# Designing an antibody against a helical surface

The binder covered a helical surface of a plasmid stabilization protein from Devosia, where exposed tryptophan, leucine and isoleucine side chains lay beside arginines and aspartates. It was an antibody Fv, made of heavy and light variable domains. Nobody measured binding here: every structure and outcome was a computed prediction.

Target sequence: MPLKIKRLPLARADRLDIWLHIAADNISAADRLTDRLDEIVHRLSEFPEAGPSRPELGAGIRLYPVDNFLIFYRVAGDAIEIVRILHAARDITPDLLSD

Starting antibody: VH: DVQLQESGPSLVKPSQTLSLTCSVTGDLLTLPYVSWIRKFPGNRLEYMGYVTYNGNTSYNPSLKSRISITRDTSKNQYYLDLNSVTTEDTATYYCANLSRGYWGQGTLVTVSA VL: DIVLTQSPATLSVTPGNSVSLSCRASQSVKDDLHWYQQKSHESPRLLIKYASTLQSGIPSRFSGSGSGTDFTLSINSVETEDFGMYFCQQSSNKPFTFGGGTKLEIK

In silico complex, binder last:
């Protein structure tokens, strides 16, 4: 049975920001990317250990790449928590992943 | 989930401005833009335009001098203004997010003297 | 504007039989072609997006195929709840456009 999906506030804002940035030039491309992000999140709810562990970024933190973006997530009880969705070129530190 | 609902007058006189409101309930961060679509008598659908969460707009060129789509995120509302209406603007008007498949119930607006 | 031509205008079918609905674009829309159902006095319901991706909650008897200019919506074993209007819609080029629709009715 898939885990419940909880999108933390910063992850929801990240998703919107990604859409807005791409949609400035191409709204269909923005929709395709966010649909793909949503699809990957659903797959992670079924296979939560698919992304490599990154304990240096926080307890239980895993990441999963999608195009030029990284989904940062962890398992919390019966849920998968989507913590952040950040561009892969960003300088990723534990502070960016703090709740 | 997200729900959309249109409101506004059902009857507008020619040459006036048609003004509609789309009220949104649910998580606005999952709704990056709202579109307005209308359905004419005879089942023809026309995409009118959209406004993004951060206020960028795109309008169908056939309407561009008459249409304005705006929003107020503090009220979770999106607005359609269509100026200088004629009887040919009689239609059912929908607000929607097409990529998520969210549509309001639609509101019939009749333009008649 | 990209014109979407749907055929046939009306399709009569006995429940239990399968049907295919056609949508042809005046120029390539790649796979940015979506299918909607609209029953009387209801809002459109998204069935298929990006030519072939079934929307969550839509029965698996619906499927979509095609790319470029020729697209097909297929309904395997039509049920009485499937009768109504079907529209294709493209999002490849602005302004976005809809087809003229196909009415699916009981034979």
């Amino acid at each position: 049975m898939p885990l419940k999906i909880k999108r933390l506030p910063l992850a929801r804002a990240d998703r919107l920001d990604i859409w807005l940035h791409i949609a400035a030039d191409n709204i269909s491309a923005a929709d395709r990317l966010t649909d793909r992000l949503d699809e990957i999140v659903h797959r992670l709810s079924e296979f939560p250990e698919a992304g490599p562990s990154r304990p240096e970024l926080g307890a239980g933190i895993r990441l999963y790449p999608v195009d030029n973006f990284l989904i940062f997530y962890r398992v919390a009880g019966d849920a998968i928590e989507i913590v952040r969705i950040l561009h892969a070129a960003r300088d990723i530190t534990p502070d960016l992943l703090s709740d | 989930d997200v729900q959309l609902q249109e409101s506004g007058p059902s009857l507008v006189k020619p040459s006036q401005t048609l003004s509609l409101t789309c009220s949104v309930t649910g998580d606005l961060l999952t709704l990056p833009y709202v579109s307005w679509i209308r359905k004419f008598p005879g089942n023809r659908l026309e995409y009118m335009g959209y406004v993004t969460y951060n206020g960028n707009t795109s309008y169908n060129p056939s309407l561009k001098s008459r249409i304005s789509i705006t929003r107020d995120t503090s009220k979770n509302q999106y607005y359609l203004d269509l100026n200088s209406v004629t009887t040919e603007d009689t239609a059912t008007y929908y607000c929607a997010n097409l990529s998520r498949g969210y549509w309001g119930q639609g509101t019939l607006v009749t333009v008649s003297a | 504007d990209i014109v979407l031509t749907q055929s046939p205008a009306t399709l009569s079918v006995t429940p239990g039989n399968s049907v295919s609905l056609s949508c042809r674009a005046s120029q390539s829309v790649k796979d940015d072609l979506h299918w909607y159902q609209q029953k009387s006095h209801e809002s459109p319901r998204l069935l298929i997006k990006y030519a072939s991706t079934l929307q969550s909650g839509i029965p698996s008897r619906f499927s979509g195929s095609g790319s470029g200019t020729d697209f097909t919506l297929s309904i395997n074993s039509v049920e009485t709840e499937d009768f109504g209007m079907y529209f294709c819609q493209q999002s490849s080029n602005k302004p976005f456009t809809f087809g003229g629709g196909t009415k699916l009715e009981i034979k």

Numbering runs sequentially along each chain. Antibody residues are labelled heavy or light, and unlabelled residues belong to the target. CDR-H1 to H3 and CDR-L1 to L3 are the antibody's binding loops.

Initially, the heavy chain covered Arg12, Leu16, Trp19, Leu20, Ile27 and Asp31, while the light chain met Ile27, Ser28, Arg32 and Asp35. Each variant was built on and compared with the baseline, the best design up to that point.

## 1. CDR-L2

Light Thr53Lys replaced a threonine that had no persistent target contact. Predicted binding improved, and the variant became the baseline. The lysine made no stable contact in this model either, although its positive charge may have suited the acidic target residues near this loop.

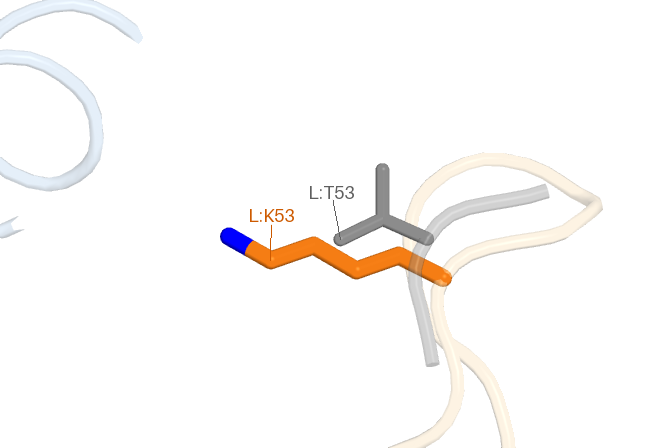
Light Thr53Lys, with no target residue close enough to draw; close-ups show old side chains in gray, new ones in orange and target residues in blue. These views use one predicted model apiece and draw its polar contacts as dashes; the text follows the consensus of the predictions, so the two can differ.

## 2. CDR-H1 and CDR-L3

This variant combined heavy Leu28Phe, at a position without target contact, with heavy Leu29Ile and light Phe96Met, whose original residues rested against Arg12 and Ile27 respectively. Binding was expected to stay level with the baseline, which was retained. Heavy Phe28 remained uninvolved, heavy Ile29 still met Arg12, and light Met96 only grazed Ile27. Keeping all three hydrophobic may have limited the disturbance.

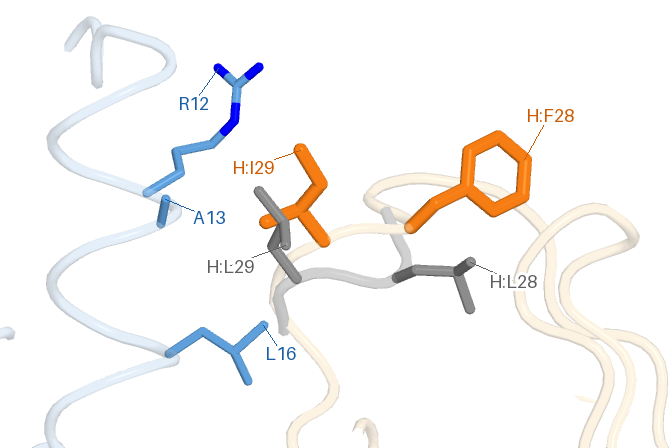
Heavy Leu29Ile and Leu28Phe, with Arg12, Ala13 and Leu16.

## 3. CDR-H1, CDR-H2 and CDR-L2

Heavy Tyr33His changed a residue that touched Trp19 and Ile27 and hydrogen-bonded to Asp31. Heavy Thr52Ser shortened another neighbour of Trp19, and light Tyr50Ser removed a ring that lay against Arg32 and hydrogen-bonded to Asp35. The predicted advantage went to the baseline by a wide margin. The variant could not be placed reliably on the target, perhaps because three contacting side chains shrank at once.

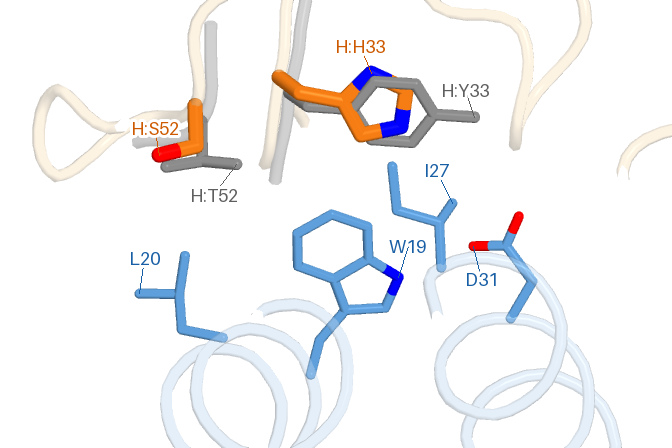
Heavy Tyr33His and Thr52Ser, with Trp19, Leu20, Ile27 and Asp31.

## 4. CDR-H2, CDR-H3 and CDR-L1

Heavy Thr52Ser, beside Trp19, was joined by heavy Ser99Thr, at a hydrogen-bond partner of Asp31, and light Asp32Ser, at a salt bridge to Arg32. In a word, the prediction was worse, and greatly so. No trustworthy arrangement of the complex emerged. Heavy Thr52Ser had now featured in two such results, but never alone.

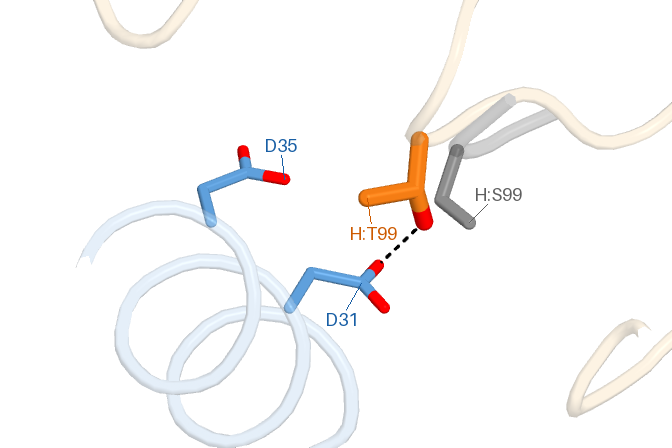
Heavy Ser99Thr, with Asp31 and Asp35.

## 5. CDR-H2

Heavy Asn56Ala trimmed a side chain with no lasting target contact. Predicted binding held, and the baseline stayed. The alanine made no contact either, suggesting that the amide was dispensable. Elsewhere, the baseline's salt bridge between light Asp31 and Arg32 disappeared without evident cost.

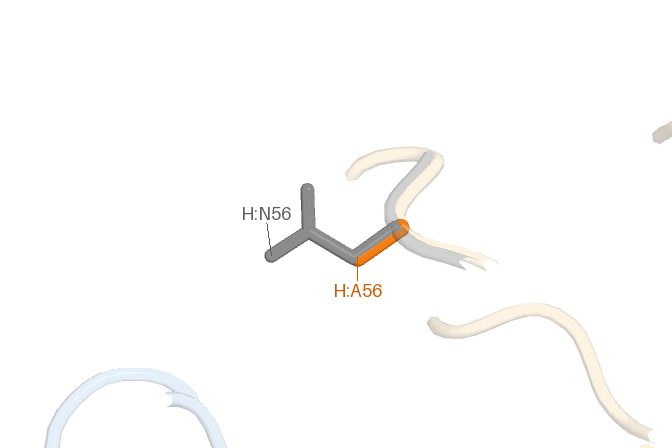
Heavy Asn56Ala, with no target residue close enough to draw.

## 6. The three heavy loops

Heavy Pro32Leu, Tyr53Trp and Ser99Lys enlarged residues that touched Trp19, Leu16 and Asp31 respectively. Binding was expected to fall far below the baseline. Heavy Leu32 reached Leu16 as well as Trp19, but heavy Trp53 hardly met Leu16. Heavy Lys99 lay against Asp31, hydrogen-bonded to Thr34 and paired with Asp35, yet approached the positive Arg15.

Despite further new contacts elsewhere, heavy Asp27 and heavy Leu29 both lost Arg12. The added bulk may have dislodged that edge of the interface.

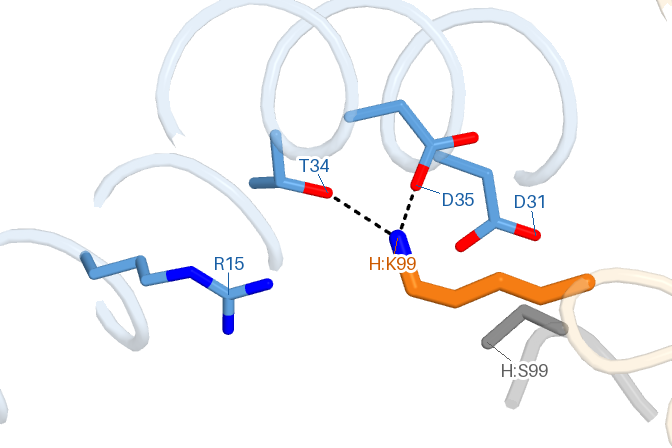
Heavy Ser99Lys, with Arg15, Asp31, Thr34 and Asp35.

## 7. The three heavy loops

Heavy Leu29Ile and Tyr50Arg altered the contacts with Arg12 and Ile27. Heavy Arg100Val removed a charge that sat near Arg15 and, in this baseline, paired with Asp38. The modelled comparison favored the baseline. Heavy Ile29 and heavy Arg50 kept their partners, but heavy Val100 had none, and both heavy Tyr33 and heavy Ser99 loosened their hold on Asp31. Placing a charge against hydrophobic Ile27 was one plausible cost.

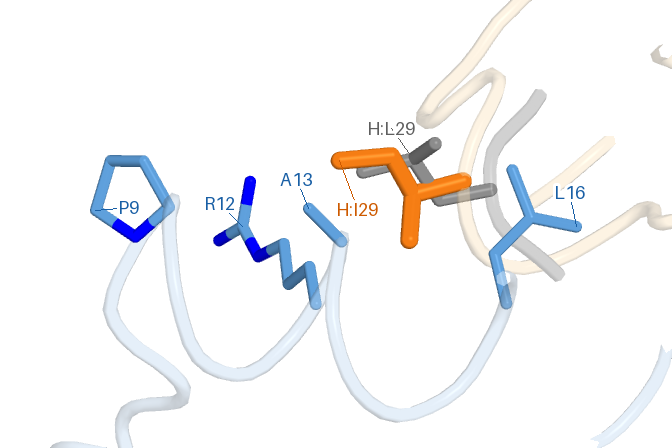
Heavy Leu29Ile, with Pro9, Arg12, Ala13 and Leu16.

## 8. CDR-L3

Light Asn93Lys added a charge where the asparagine had no regular target partner. The prediction was best summed up as neutral, and the mutation was set aside. The lysine found no partner either, which probably explained the indifference.

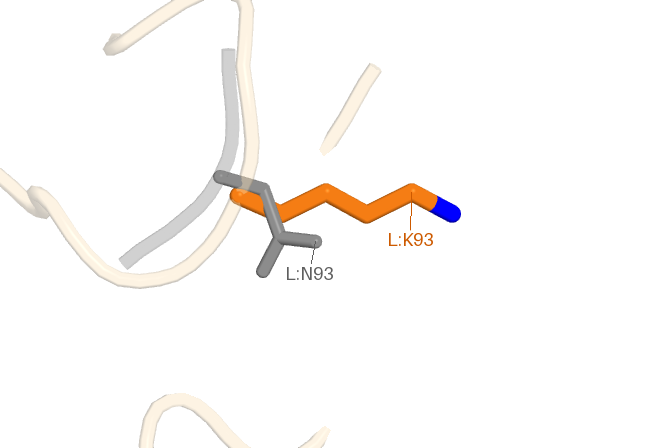
Light Asn93Lys, with no target residue close enough to draw.

## 9. CDR-H1

Heavy Pro32Ile replaced a proline resting on Trp19. Predicted binding worsened. Heavy Ile32 touched Arg15, Trp19 and Thr34, and other heavy residues gained contacts, although light Asp31 lost its salt bridge to Arg32. More contacts thus did not mean a better design. Proline restricts the backbone, and isoleucine may have supported the loop's shape less well.

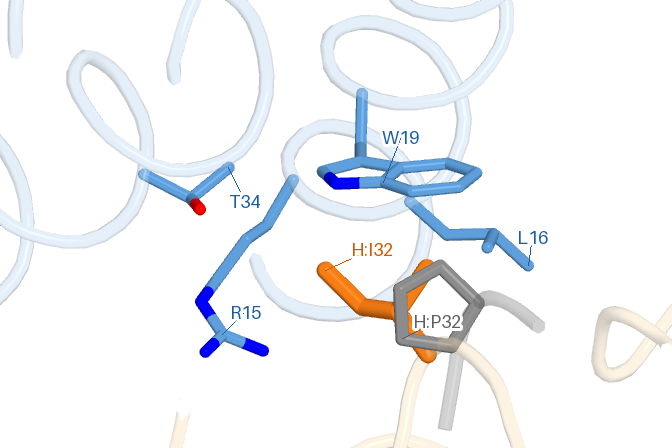
Heavy Pro32Ile, with Arg15, Leu16, Trp19 and Thr34.

## 10. CDR-H1, CDR-H3 and CDR-L1

Heavy Pro32Arg changed the same Trp19 contact, heavy Arg100Ala removed the charge near Arg15 and Asp38, and light Asp32Asn neutralized a salt-bridge partner of Arg32. Expected binding stayed level, leaving the baseline in place. Heavy Arg32 lay against Leu16 and Trp19, heavy Ala100 made no contact, and light Asn32 hydrogen-bonded to Arg32. One positive charge near Arg15 had replaced another, so the effects may have offset each other. The proline was evidently replaceable in this combination.

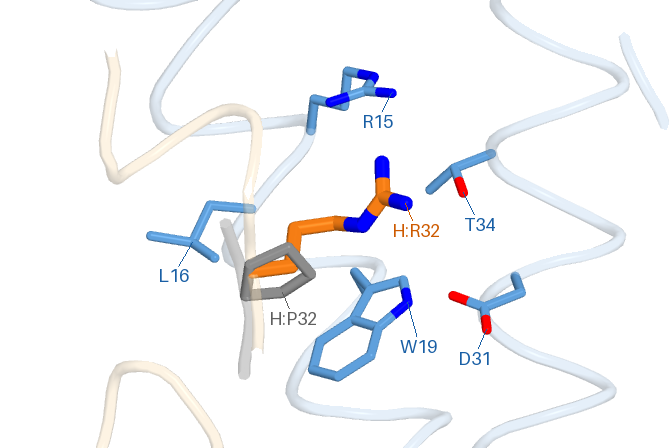
Heavy Pro32Arg, with Arg15, Leu16, Trp19, Asp31 and Thr34.

## 11. CDR-H1, CDR-H2 and CDR-L3

Heavy Tyr33Asn shrank the residue spanning Trp19, Ile27 and Asp31, heavy Thr52Tyr enlarged a neighbour of Trp19, and light Lys94Ile replaced a residue that just brushed Ile27. The baseline held a large predicted advantage. The variant's position on the target was too uncertain to read contacts from. Polarity on one side of Trp19 and crowding on another were possible causes.

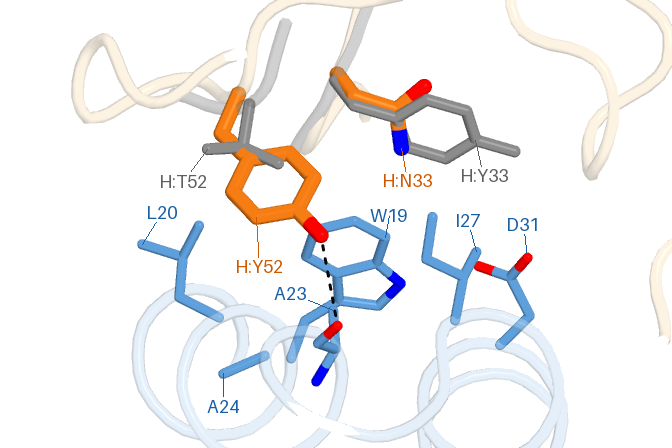
Heavy Thr52Tyr and Tyr33Asn, with Trp19, Leu20, Ala23, Ala24, Ile27 and Asp31.

## 12. CDR-H1 and CDR-L2

Heavy Asp27Gln removed the charge paired with Arg12, heavy Pro32Val changed a Trp19 contact, and light Tyr50Ile replaced the partner of Arg32 and Asp35. The computed verdict was much worse. No dependable binding arrangement was found, and with three separate contact points altered, the cause could not be isolated.

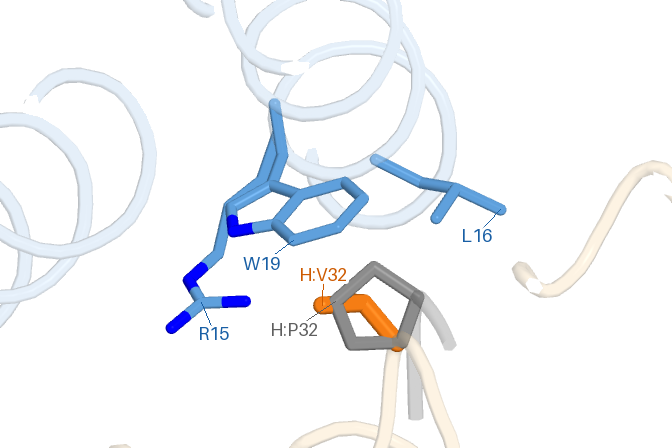
Heavy Pro32Val, with Arg15, Leu16 and Trp19.

## 13. CDR-H3, CDR-L1 and CDR-L2

Heavy Ser99Arg replaced a hydrogen-bond partner of Asp31, light Asp31Tyr removed a salt bridge to Arg32, and light Tyr50Leu changed the residue touching Arg32 and Asp35. Predicted binding held, so the baseline stood. Heavy Arg99 lay against Asp31 and formed a salt bridge with Asp35. Light Tyr31 made no contact, while light Leu50 kept only Arg32. The new charge pair may have compensated for the lost polar contacts.

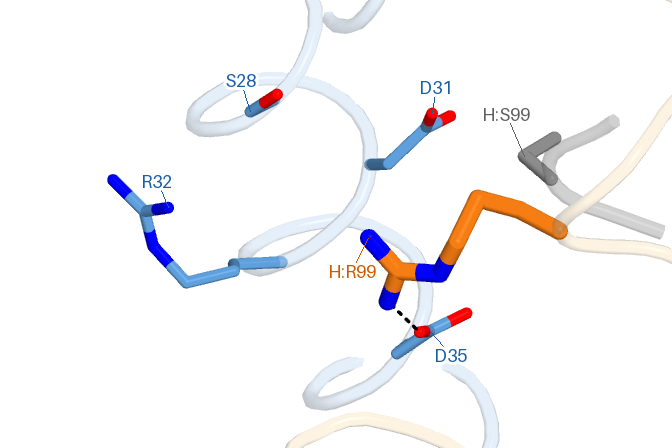
Heavy Ser99Arg, with Ser28, Asp31, Arg32 and Asp35.

## 14. CDR-H2 and CDR-L3

Heavy Tyr50Phe and Asn54Ser changed residues against Ile27 and Leu20, and light Ser91Val changed one with a backbone hydrogen bond to Ser28. Binding was expected to drop sharply relative to the baseline. Both heavy positions kept their contacts, but light Val91 lost the bond and only skimmed Ser28. Its branched side chain may have fitted poorly, although the contacts did not explain so large a drop.

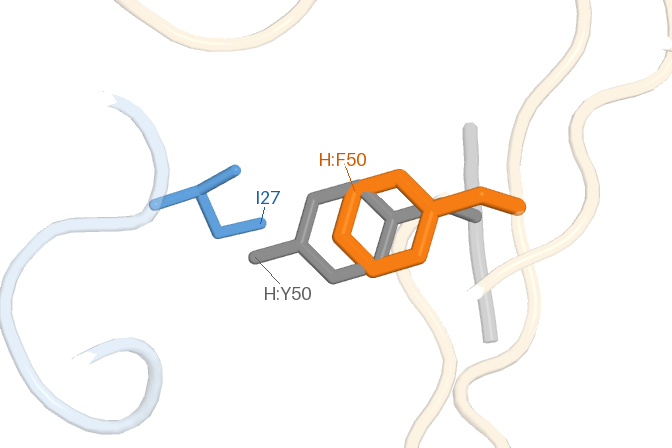
Heavy Tyr50Phe, with Ile27.

## 15. CDR-H1 and CDR-H2

Heavy Pro32Leu, Tyr33Glu and Tyr50Met together changed residues covering Trp19, Ile27 and Asp31. The prediction strongly favored the baseline. Heavy Leu32 touched Leu16 and Trp19, heavy Glu33 kept only Trp19, and heavy Met50 scarcely reached Ile27. Light Asp31 also lost Arg32. Uncovering Ile27 while bringing a negative charge toward Asp31 probably contributed.

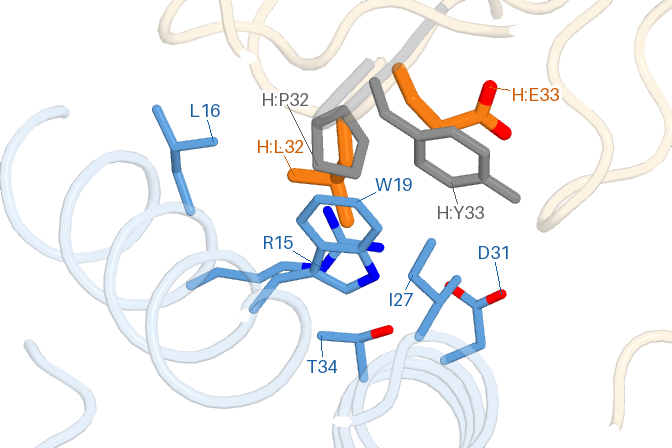
Heavy Pro32Leu and Tyr33Glu, with Arg15, Leu16, Trp19, Ile27, Asp31 and Thr34.

## 16. CDR-L3

Light Phe96Leu replaced a ring lying against Ile27. In a word, predicted binding was worse. The leucine no longer held Ile27, and heavy Arg100 lost its salt bridge to Asp38. Leucine may have filled this space less well than phenylalanine or the flexible methionine of variant 2.

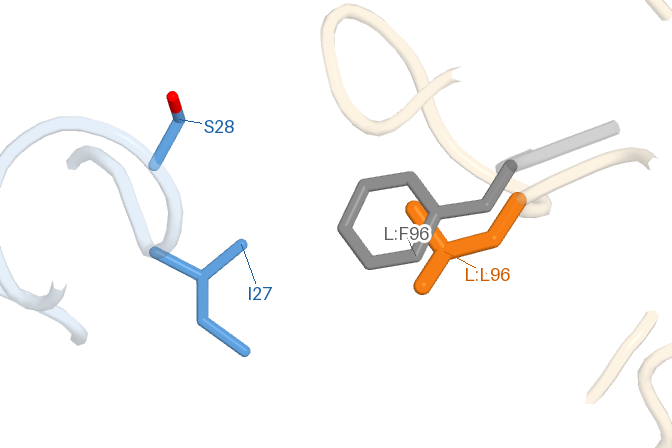
Light Phe96Leu, with Ile27 and Ser28.

## 17. CDR-H2 and CDR-L3

Heavy Ser58Tyr and light Asn93Lys changed residues without target contacts, while light Ser91Ala changed the backbone partner of Ser28. Predicted binding improved, and all three mutations entered the baseline.

Light Ala91 kept the hydrogen bond, which needed no side-chain hydroxyl, and the other two still made no contact. Light Tyr50 settled against Asp35, whereas heavy Ser99 eased away from Asp31 and light Phe96 from Ile27. These shifts did not clearly explain the gain. Light Asn93Lys alone had been neutral, pointing to the other mutations or the combination.

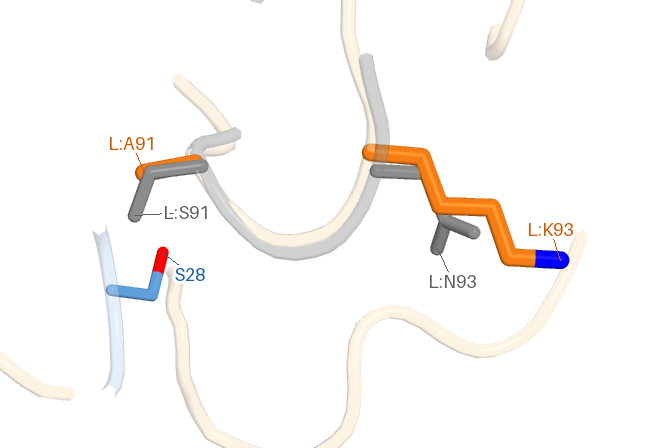
Light Ser91Ala and Asn93Lys, with Ser28.

## 18. The three heavy loops

Heavy Tyr33Leu replaced the residue touching Trp19, Ile27 and Asp31. Heavy Asn56Ala and Arg100Gln changed residues with no persistent contact in this baseline. Binding was expected to increase, and the variant became the baseline.

Heavy Leu33 kept only Trp19, and the other two remained uninvolved. Heavy Ser99 settled back against Asp31, and light Asp32 took up a hydrogen bond to Ser28 as light Ala91 lost its own. Light Tyr50 lay less closely against Asp35. Leucine may have preserved the hydrophobic cover on Trp19, and glutamine may have eased repulsion from Arg15, but neither was tested alone.

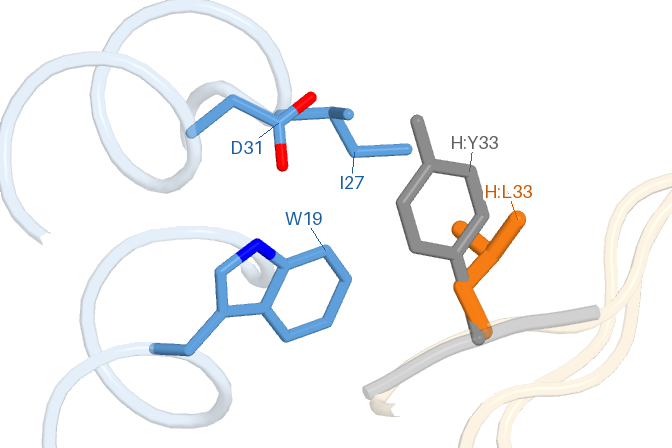
Heavy Tyr33Leu, with Trp19, Ile27 and Asp31.

## What the predictions favored

Variant 18 was the best design, with a confidently modelled interface and far better predicted binding than the start. It carried heavy Tyr33Leu, Asn56Ala, Ser58Tyr and Arg100Gln, and light Thr53Lys, Ser91Ala and Asn93Lys. In this model, light Lys53 formed a salt bridge with Glu39, supporting the charge explanation for variant 1.

Final antibody: VH: DVQLQESGPSLVKPSQTLSLTCSVTGDLLTLPLVSWIRKFPGNRLEYMGYVTYNGATYYNPSLKSRISITRDTSKNQYYLDLNSVTTEDTATYYCANLSQGYWGQGTLVTVSA VL: DIVLTQSPATLSVTPGNSVSLSCRASQSVKDDLHWYQQKSHESPRLLIKYASKLQSGIPSRFSGSGSGTDFTLSINSVETEDFGMYFCQQASKKPFTFGGGTKLEIK

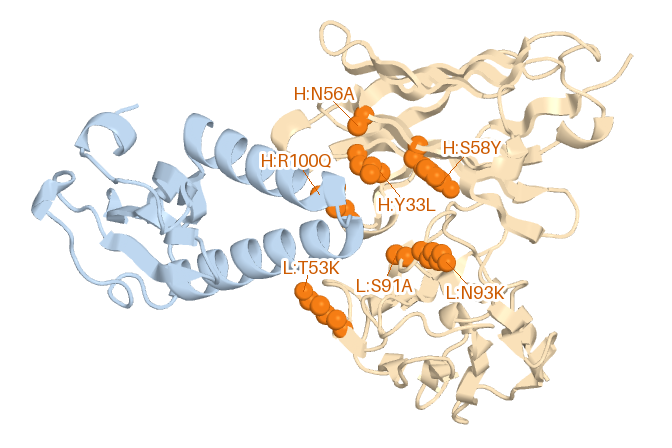
The final complex, with the target in pale blue, the binder in pale orange and the changed side chains as orange spheres.

The predictions favored close, uncharged cover over the target's hydrophobic patch: heavy Pro32, Leu33 and Thr52 on Trp19, heavy Tyr53 and Asn54 over Leu16 and Leu20, and heavy Tyr50 on Ile27. Around it, they favored complementary charges. Heavy Asp27 met Arg12, supported by hydrophobic heavy Leu29; light Asp31 and light Asp32 met Arg32; and light Lys49 and light Lys53 met Asp35 and Glu39. Heavy Ser99 and light Tyr50 supplied hydrogen bonds to Asp31 and Asp35, and a small residue suited light 91.

The clearest changes to avoid were heavy Pro32Ile and light Phe96Leu, each unfavorable on its own. Polar replacements at heavy 33, any change tried at heavy 50 or 52, and valine at light 91 appeared only in unfavorable combinations, so the predictions argued against them with less certainty.